Designing an antibody Fv against an Aureitalea marina RNA-binding protein

A tyrosine is the only aromatic residue in this site on an RNA-binding protein from Aureitalea marina. It belongs to a mostly helical surface of aliphatic side chains, lysines and glutamates.

Target sequence: MAKRKRSEQSMGDALNEILGKGPLSRGLDKVRVAEAWNAVMGPAIEKYTDRIYLENQTLYVSLSSSVLREELSYGREKIVRLLNEQLEKELVKELVLR

Starting Fv: VH: EVQLVQSGAELKKPGESLKISCKASGYNFIVYWTVWVRQMPGEGLEWMGSIYPLDSDTRYSLSFEGRVTFSVDKSTTTAYLQWSSLKVSDSAIYYCARQDSLLYALIRLDPWGQGTLVTVSS VL: DIVMTQSPSSLSASVGDRVTITCRASQSVGKYLNWYQQKPGKAPKVLIYAASRLQSGIPSRFSGSGSGSHFTLTISSLQPEDFATYYCQEVNWNLRFTFGQGTKVEIK

This is the structural model for those sequences.
Amino acid sequence: MAKRKRSEQSMGDALNEILGKGPLSRGLDKVRVAEAWNAVMGPAIEKYTDRIYLENQTLYVSLSSSVLREELSYGREKIVRLLNEQLEKELVKELVLR
Amino acid sequence: EVQLVQSGAELKKPGESLKISCKASGYNFIVYWTVWVRQMPGEGLEWMGSIYPLDSDTRYSLSFEGRVTFSVDKSTTTAYLQWSSLKVSDSAIYYCARQDSLLYALIRLDPWGQGTLVTVSS
Amino acid sequence: DIVMTQSPSSLSASVGDRVTITCRASQSVGKYLNWYQQKPGKAPKVLIYAASRLQSGIPSRFSGSGSGSHFTLTISSLQPEDFATYYCQEVNWNLRFTFGQGTKVEIK
Repeated sequence: MAKRKRSEQSMGDALNEILGKGPLSRGLDKVRVAEAWNAVMGPAIEKYTDRIYLENQTLYVSLSSSVLREELSYGREKIVRLLNEQLEKELVKELVLR
Repeated sequence: EVQLVQSGAELKKPGESLKISCKASGYNFIVYWTVWVRQMPGEGLEWMGSIYPLDSDTRYSLSFEGRVTFSVDKSTTTAYLQWSSLKVSDSAIYYCARQDSLLYALIRLDPWGQGTLVTVSS
Repeated sequence: DIVMTQSPSSLSASVGDRVTITCRASQSVGKYLNWYQQKPGKAPKVLIYAASRLQSGIPSRFSGSGSGSHFTLTISSLQPEDFATYYCQEVNWNLRFTFGQGTKVEIK
């Protein structure tokens, strides 16, 4: 549905800039990314997720099952897209599964 | 090709046990949930429960808990649905299906097995 | 468990008609709602997932919309092969599923 999207994006961009600066923003992004991972992946994957770590737009996820890690590796790009959709901004550029 | 092939039709009497099978091929059976669905004659679809082959995590619908048992054989990539004592009211078509995605946001049931008709009559 | 209620339970329509089927959840399911088509003697197949995403291989005349507790499946121009029973299905966090009771679409 097309509406006044440009003006809404411009206001949203300004708010994100105000909220997105400094160490508190980086800490909030780490929490939000972990929550997004669980929301996108669900409880089956959550129970196998040991660590989640975001650095320089690369999300590192340690999984306790090598079989599951291998299967998820075929869908890295789709996972990144869904994570950023959940986050409503481009926080993740790359996914590394360990 | 990704497919689920179920065992053939069964004609049983009340009180008998039954184990029906769902053979998976074309995908990594170990890391995808297998789902069981009942459809009574002329009626809708009912989720019975699901099993995760990797760790045998099993989720039963309240209506079926205690009435059926799910199991898997990882070496033959086969899921099983079992009754210890059938009732006439168990007469139905039973489907297995794969939970298609590891991603909760994209979960749907695809593919489905062809169904196993179970008829329980005196 | 969440109760899923479909409307109508059945309908008659002609080829070319626009058909709308609704699904109500007893509590919010977000966007985690799927639509399936089942023809007599066949297993169901998925049409729509995540409320509005079209499954690969499904014609674009099928569309889904809604979020929360109220969802619709629309067939923009009914074709002869679309006479079937349609089910909505929710997925909750505990990976439990609930189907609606079904909507039978018959030829007029």

HC and LC denote the binder's heavy and light chains, each numbered sequentially rather than by an antibody scheme. Every structure and outcome here comes from computation, and nothing was measured in a lab. Each variant is built on the incumbent, the best design so far, and compared with it.

1. In the HC Y52F, HC L103I and LC W93Y variant, predicted recognition of the target improves over the starting design. In CDR-H3, HC Ile103 gives up target Lys78, keeps Met41 and Ile79, and adds Val40 and Leu82, an entirely hydrophobic set. In CDR-L3, LC Tyr93 retains most of the tryptophan's packing and adds hydrogen bonds to target Glu46 and the Asn38 backbone. HC position 52 only grazes the target either way. The credit cannot be divided, and all three mutations carry forward.

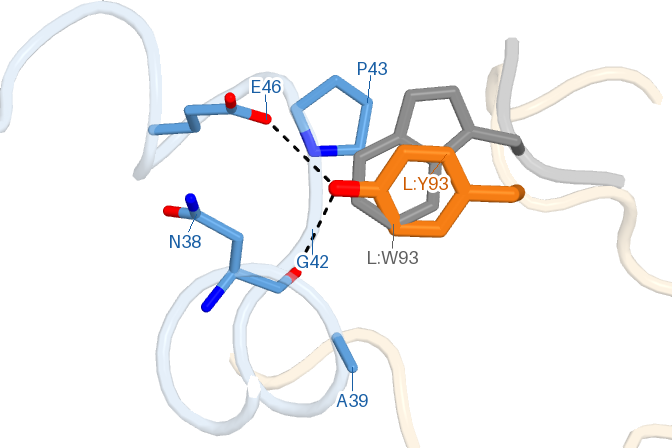
LC W93Y near target Asn38, Pro43 and Glu46, with the old side chain gray, the new one orange and the target blue. Throughout, dashed lines are the polar contacts of just the one model drawn; a bond that most other predictions lack is treated as absent in the text.

2. The HC W33F variant should bind the target more tightly than the incumbent. Both rings pack against target Ala44 from CDR-H1, so the contacts do not explain the gain, though the smaller ring may fit more easily. HC Phe33 stays.

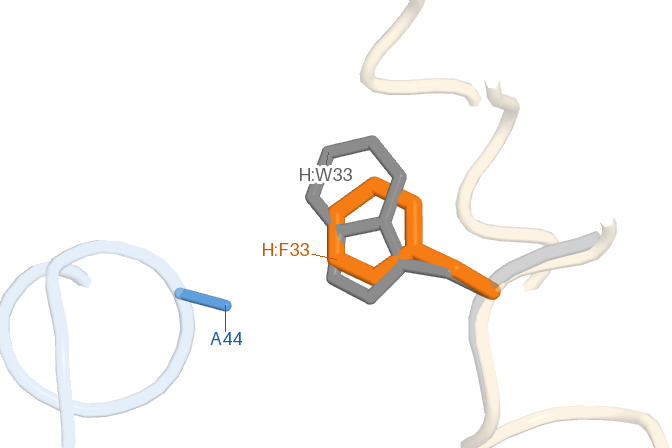
HC W33F beside target Ala44.

3. The way I read the prediction, combining HC D57A, Q99G and Y104K with LC Y93N is a loss for binding. LC Asn93 barely reaches target Pro43 and forfeits both of the tyrosine's hydrogen bonds. HC Ala57 in CDR-H2 cannot keep the salt bridge to target Lys47. HC Lys104 trades a backbone hydrogen bond with target Met41 for one to Ala39, while HC position 99 makes no lasting contact. Several losses could contribute, and the incumbent stands.

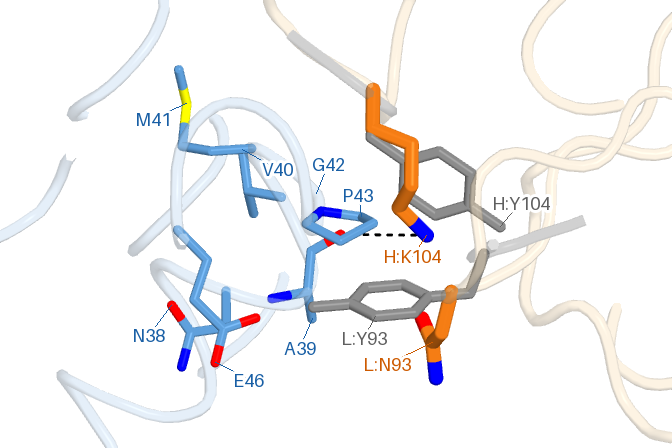
HC Y104K and LC Y93N along target Asn38 to Pro43 and Glu46.

4. With HC Y32D, L54M and D57E plus LC Y93T, predicted recognition is far poorer than in the incumbent. HC Met54 and Glu57 preserve their predecessors' contacts, but LC Thr93 loses its hold on the target. HC Asp32 gives up the tyrosine's packing and hydrogen bond with target Glu71, which would tend to repel another carboxylate. These two shortened side chains are the likeliest reasons the variant is dropped.

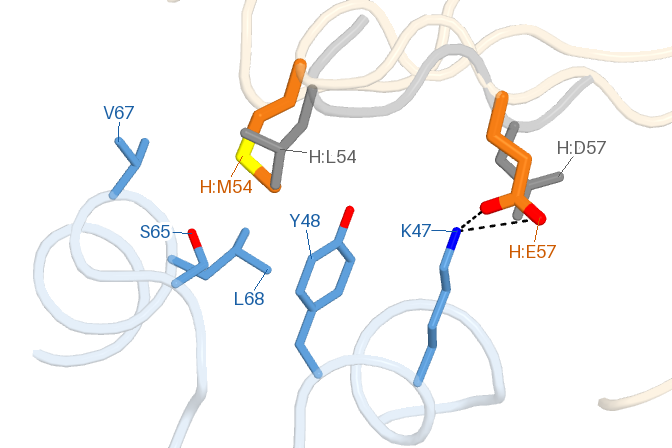
HC L54M and D57E near target Lys47, Tyr48 and Leu68.

5. The LC N94D variant should bind about as well as the incumbent. The asparagine only brushes target Pro43 and the aspartate makes no stable contact, so there seems to be little at stake. The mutation is not kept.

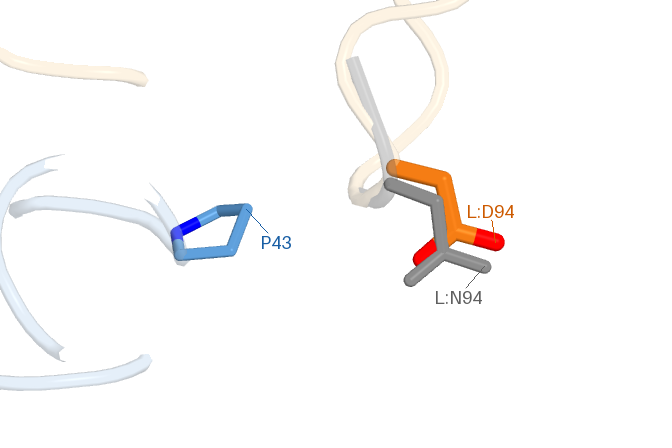
LC N94D near target Pro43.

6. As I see it, HC D55F and L102V with LC N94V make for a large loss in predicted binding. HC Phe55 packs on target Tyr48 but sacrifices the aspartate's hydrogen bond to it and its salt bridge to Lys47. HC Leu102 spans target Ile45, Leu68, Glu71 and Leu72, whereas the shorter valine reaches only Ile45. HC Phe33 and Leu54 also lose their packing. With LC Val94 clear of the target, the HC mutations probably do the damage, and the variant is discarded.

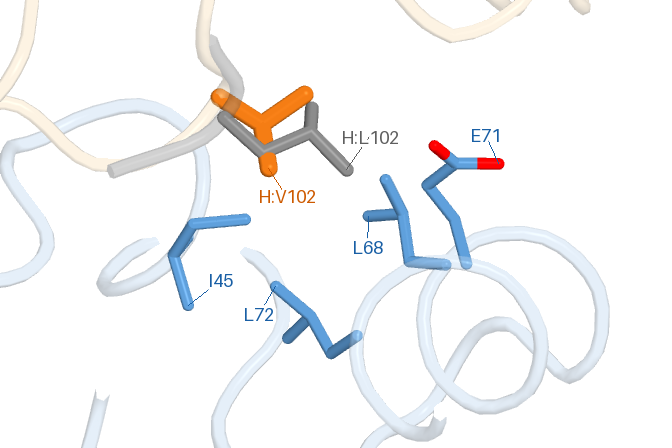
HC L102V among target Ile45, Leu68, Glu71 and Leu72.

7. In the variant with HC D57A, I103P and A105T plus LC R53N, modelled recognition falls far below the incumbent's. Two salt bridges disappear, from HC Asp57 to target Lys47 and from LC Arg53 in CDR-L2 to target Glu85. HC Pro103 contacts target Met41 and Leu82 but lets go of Val40 and Ile79, and its rigid ring may distort CDR-H3. HC Thr105 keeps the backbone hydrogen bond to target Val40 and packs against it. Nothing carries forward.

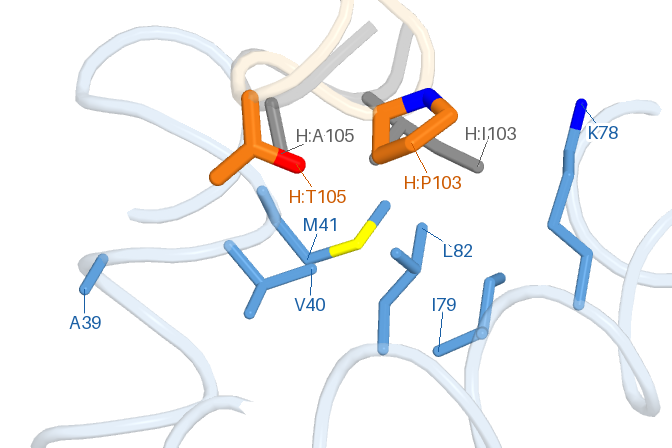
HC I103P and A105T near target Val40, Met41, Ile79 and Leu82.

8. The HC Y104K variant should bind less tightly than the incumbent. Lysine keeps the backbone hydrogen bond to target Val40 and the packing on Gly42, but loses contact with Met41. HC Ile103 also slips off target Val40, and LC Tyr93 loses its hydrogen bond to target Asn38. This single mutation suggests that the tyrosine helps seat both CDR3 loops, and HC Tyr104 remains.

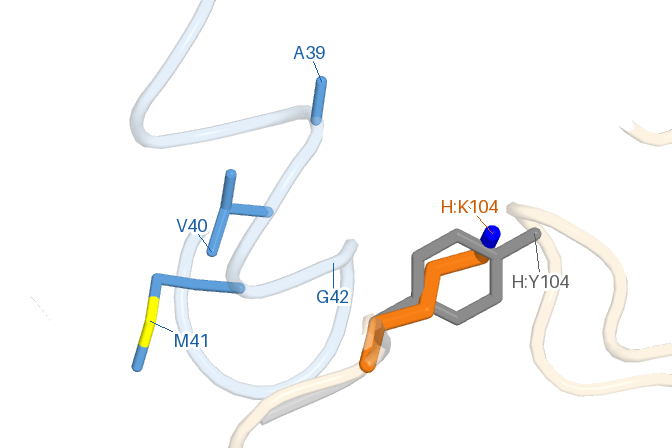
HC Y104K beside target Val40, Met41 and Gly42.

9. To my eye, HC D100A and I107M with LC Y32H and N94D amount to a predicted gain for binding. None of the new residues holds a steady target contact, and the old ones at most skim the surface. HC Asp57 even loses its salt bridge to target Lys47, so that pairing looks dispensable. The contacts offer no explanation for the gain, although loop shape might matter. All four mutations enter the incumbent.

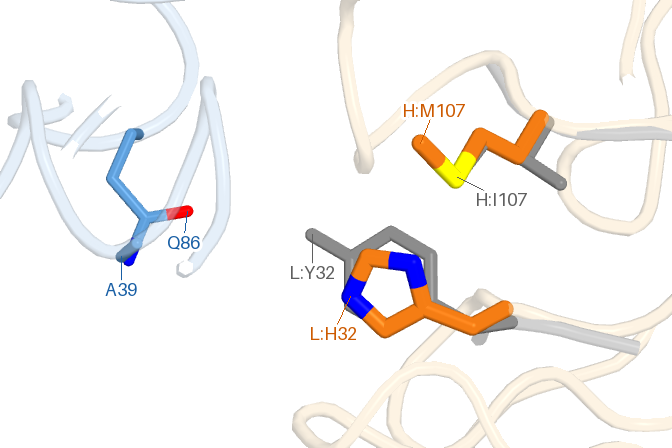
LC Y32H and HC I107M, with target Ala39 and Gln86.

10. For HC L54V, D57R, I103Q and Y104L, computed recognition is far poorer than in the incumbent. The complex cannot be placed reliably, so its contacts are unknown. On chemical grounds, HC Gln103 would bring a polar amide to a hydrophobic patch, and HC Arg57 a positive charge near target Lys47. The other mutations shrink side chains that pack against the target. The variant is set aside.

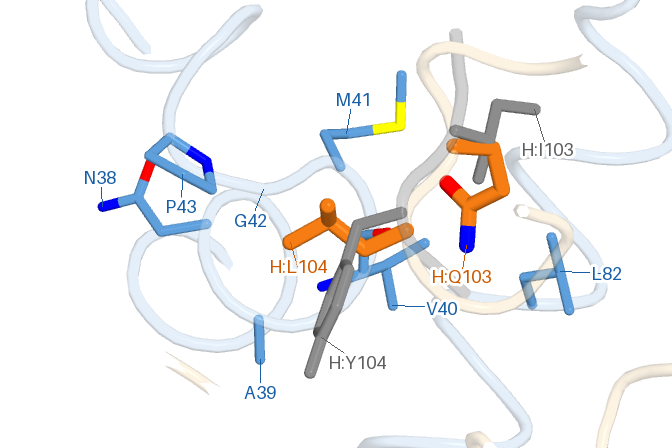
HC I103Q and Y104L, overlaid on the incumbent's pose, near target Val40, Met41, Gly42 and Leu82.

11. The HC L54I, Y104S and L106I variant should bind much less tightly than the incumbent. HC Ser104 keeps both backbone hydrogen bonds but loses the packing on target Met41 and Gly42. HC Ile54 retains target Leu68 but loses Tyr48, and HC Ile106 retains target Leu82 but loses Lys78. Leucine branches farther from the backbone than isoleucine, which may give it the reach these spots need. The HC Asp57 salt bridge returns, yet the incumbent holds.

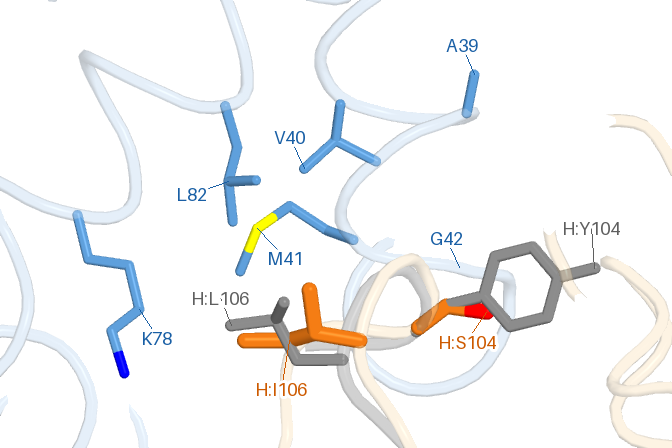
HC Y104S and L106I near target Met41, Gly42, Lys78 and Leu82.

12. My reading is that LC R53N is a non-event for predicted binding. The salt bridge to target Glu85 vanishes at no evident cost, perhaps because water competes well for exposed charges. This makes it an unlikely main cause of the loss in variant 7. The incumbent keeps its arginine.

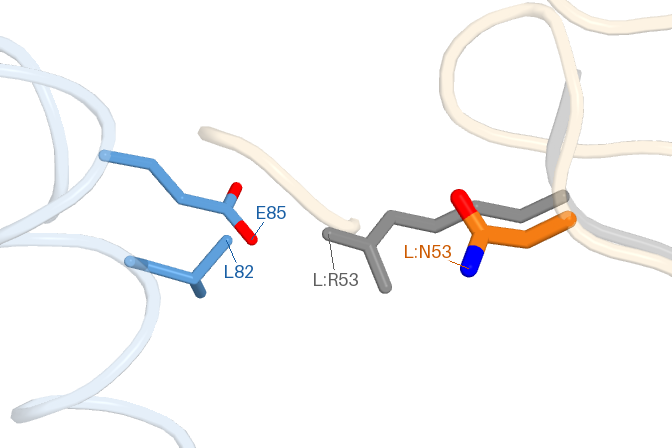
LC R53N near target Leu82 and Glu85.

13. In the HC V31T variant, predicted recognition about equals the incumbent's. Threonine, similar in shape to valine, still packs on target Val67 and Leu68, though no longer on Glu71. This CDR-H1 position seems to tolerate a hydroxyl, and HC Val31 stays.

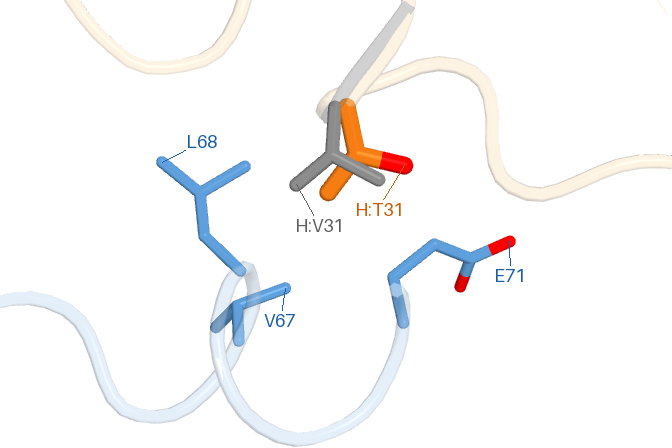
HC V31T beside target Val67, Leu68 and Glu71.

14. The variant with HC Y32Q, L54P and Y104H plus LC R53S should bind far less tightly than the incumbent. HC Gln32 scarcely reaches target Glu71, and HC Pro54 loses its packing on target Tyr48 and Leu68. HC His104 keeps the tyrosine's packing but not the backbone hydrogen bond to target Met41. LC Ser53 drops the salt bridge that just proved expendable, so I suspect the HC mutations. None is retained.

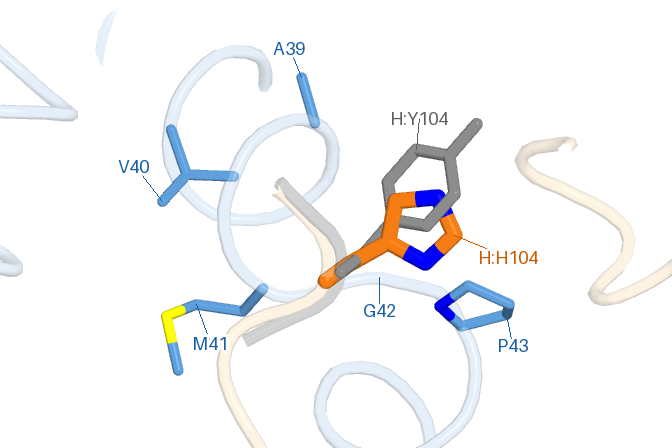
HC Y104H along target Ala39 to Pro43.

15. The way I see it, HC Y32R and Q99T with LC V91Y and N92D are a gain for predicted binding. HC Arg32 replaces the tyrosine's hydrogen bond and packing with a salt bridge to target Glu71. That is a plausible cause, though it is not tested apart from the other three mutations, which make no lasting target contact. HC Tyr104 adds packing on target Pro43 and loses its backbone hydrogen bond to Met41, which therefore seems optional. This variant becomes the incumbent.

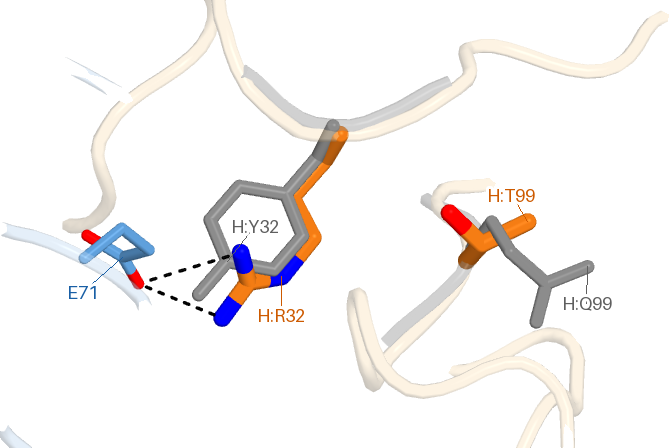
HC Y32R and Q99T, with target Glu71.

16. With HC L54D, D57W, I103L and A105Y, modelled recognition is much poorer than in the incumbent. HC Trp57 gains packing on target Pro43, Ala44 and Lys47, and HC Tyr105 reaches target Leu82. However, HC Asp54 swaps hydrophobic packing on target Tyr48 and Leu68 for a hydrogen bond to Tyr48, and HC Leu103 loses target Val40 and Leu82. The added bulk apparently fails to compensate, and the incumbent is unchanged.

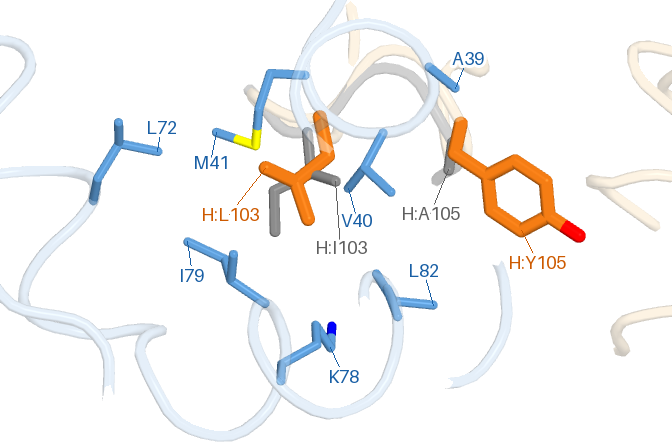
HC I103L and A105Y near target Val40, Met41, Ile79 and Leu82.

The best design overall is variant 15, which accumulates the mutations of variants 1, 2, 9 and 15. It is predicted to bind far better than the starting Fv, with a confidently modelled interface.

Final Fv: VH: EVQLVQSGAELKKPGESLKISCKASGYNFIVRFTVWVRQMPGEGLEWMGSIFPLDSDTRYSLSFEGRVTFSVDKSTTTAYLQWSSLKVSDSAIYYCARTASLIYALMRLDPWGQGTLVTVSS VL: DIVMTQSPSSLSASVGDRVTITCRASQSVGKHLNWYQQKPGKAPKVLIYAASRLQSGIPSRFSGSGSGSHFTLTISSLQPEDFATYYCQEYDYDLRFTFGQGTKVEIK

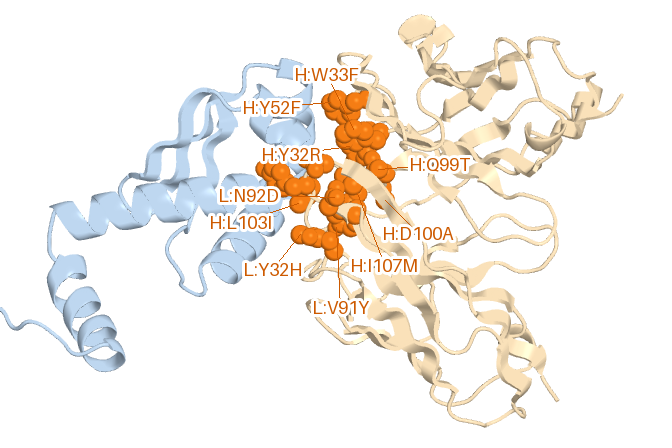
The final complex, with the target pale blue, the binder pale orange and side chains that differ from the start as orange spheres.

The predictions favor a hydrophobic CDR-H3, with HC Leu102 against target Ile45, Leu68 and Leu72, HC Ile103 against target Val40, Met41, Ile79 and Leu82, and HC Leu106 against target Lys78 and Leu82. HC Tyr104 lies over target Met41 to Pro43, and both it and HC Ala105 hydrogen-bond backbone to backbone with target Val40. Around this core, they favor HC Phe33 on target Ala44, HC Leu54 on target Tyr48 and Leu68, and HC Asp55 for target Lys47 and Tyr48. They also favor LC Tyr93 for target Asn38 and Glu46, and a long hydrogen-bond donor, arginine or tyrosine, at HC position 32 for target Glu71.

The salt bridges from HC Asp57 and LC Arg53 appear optional. The changes to avoid are replacing HC Tyr104, shortening the side chains at HC 32, HC 102 or LC 93, and putting proline or polar residues at HC 54 or 103. Only the warning about HC Tyr104 rests on an isolated mutation, and the others are inferred from combinations.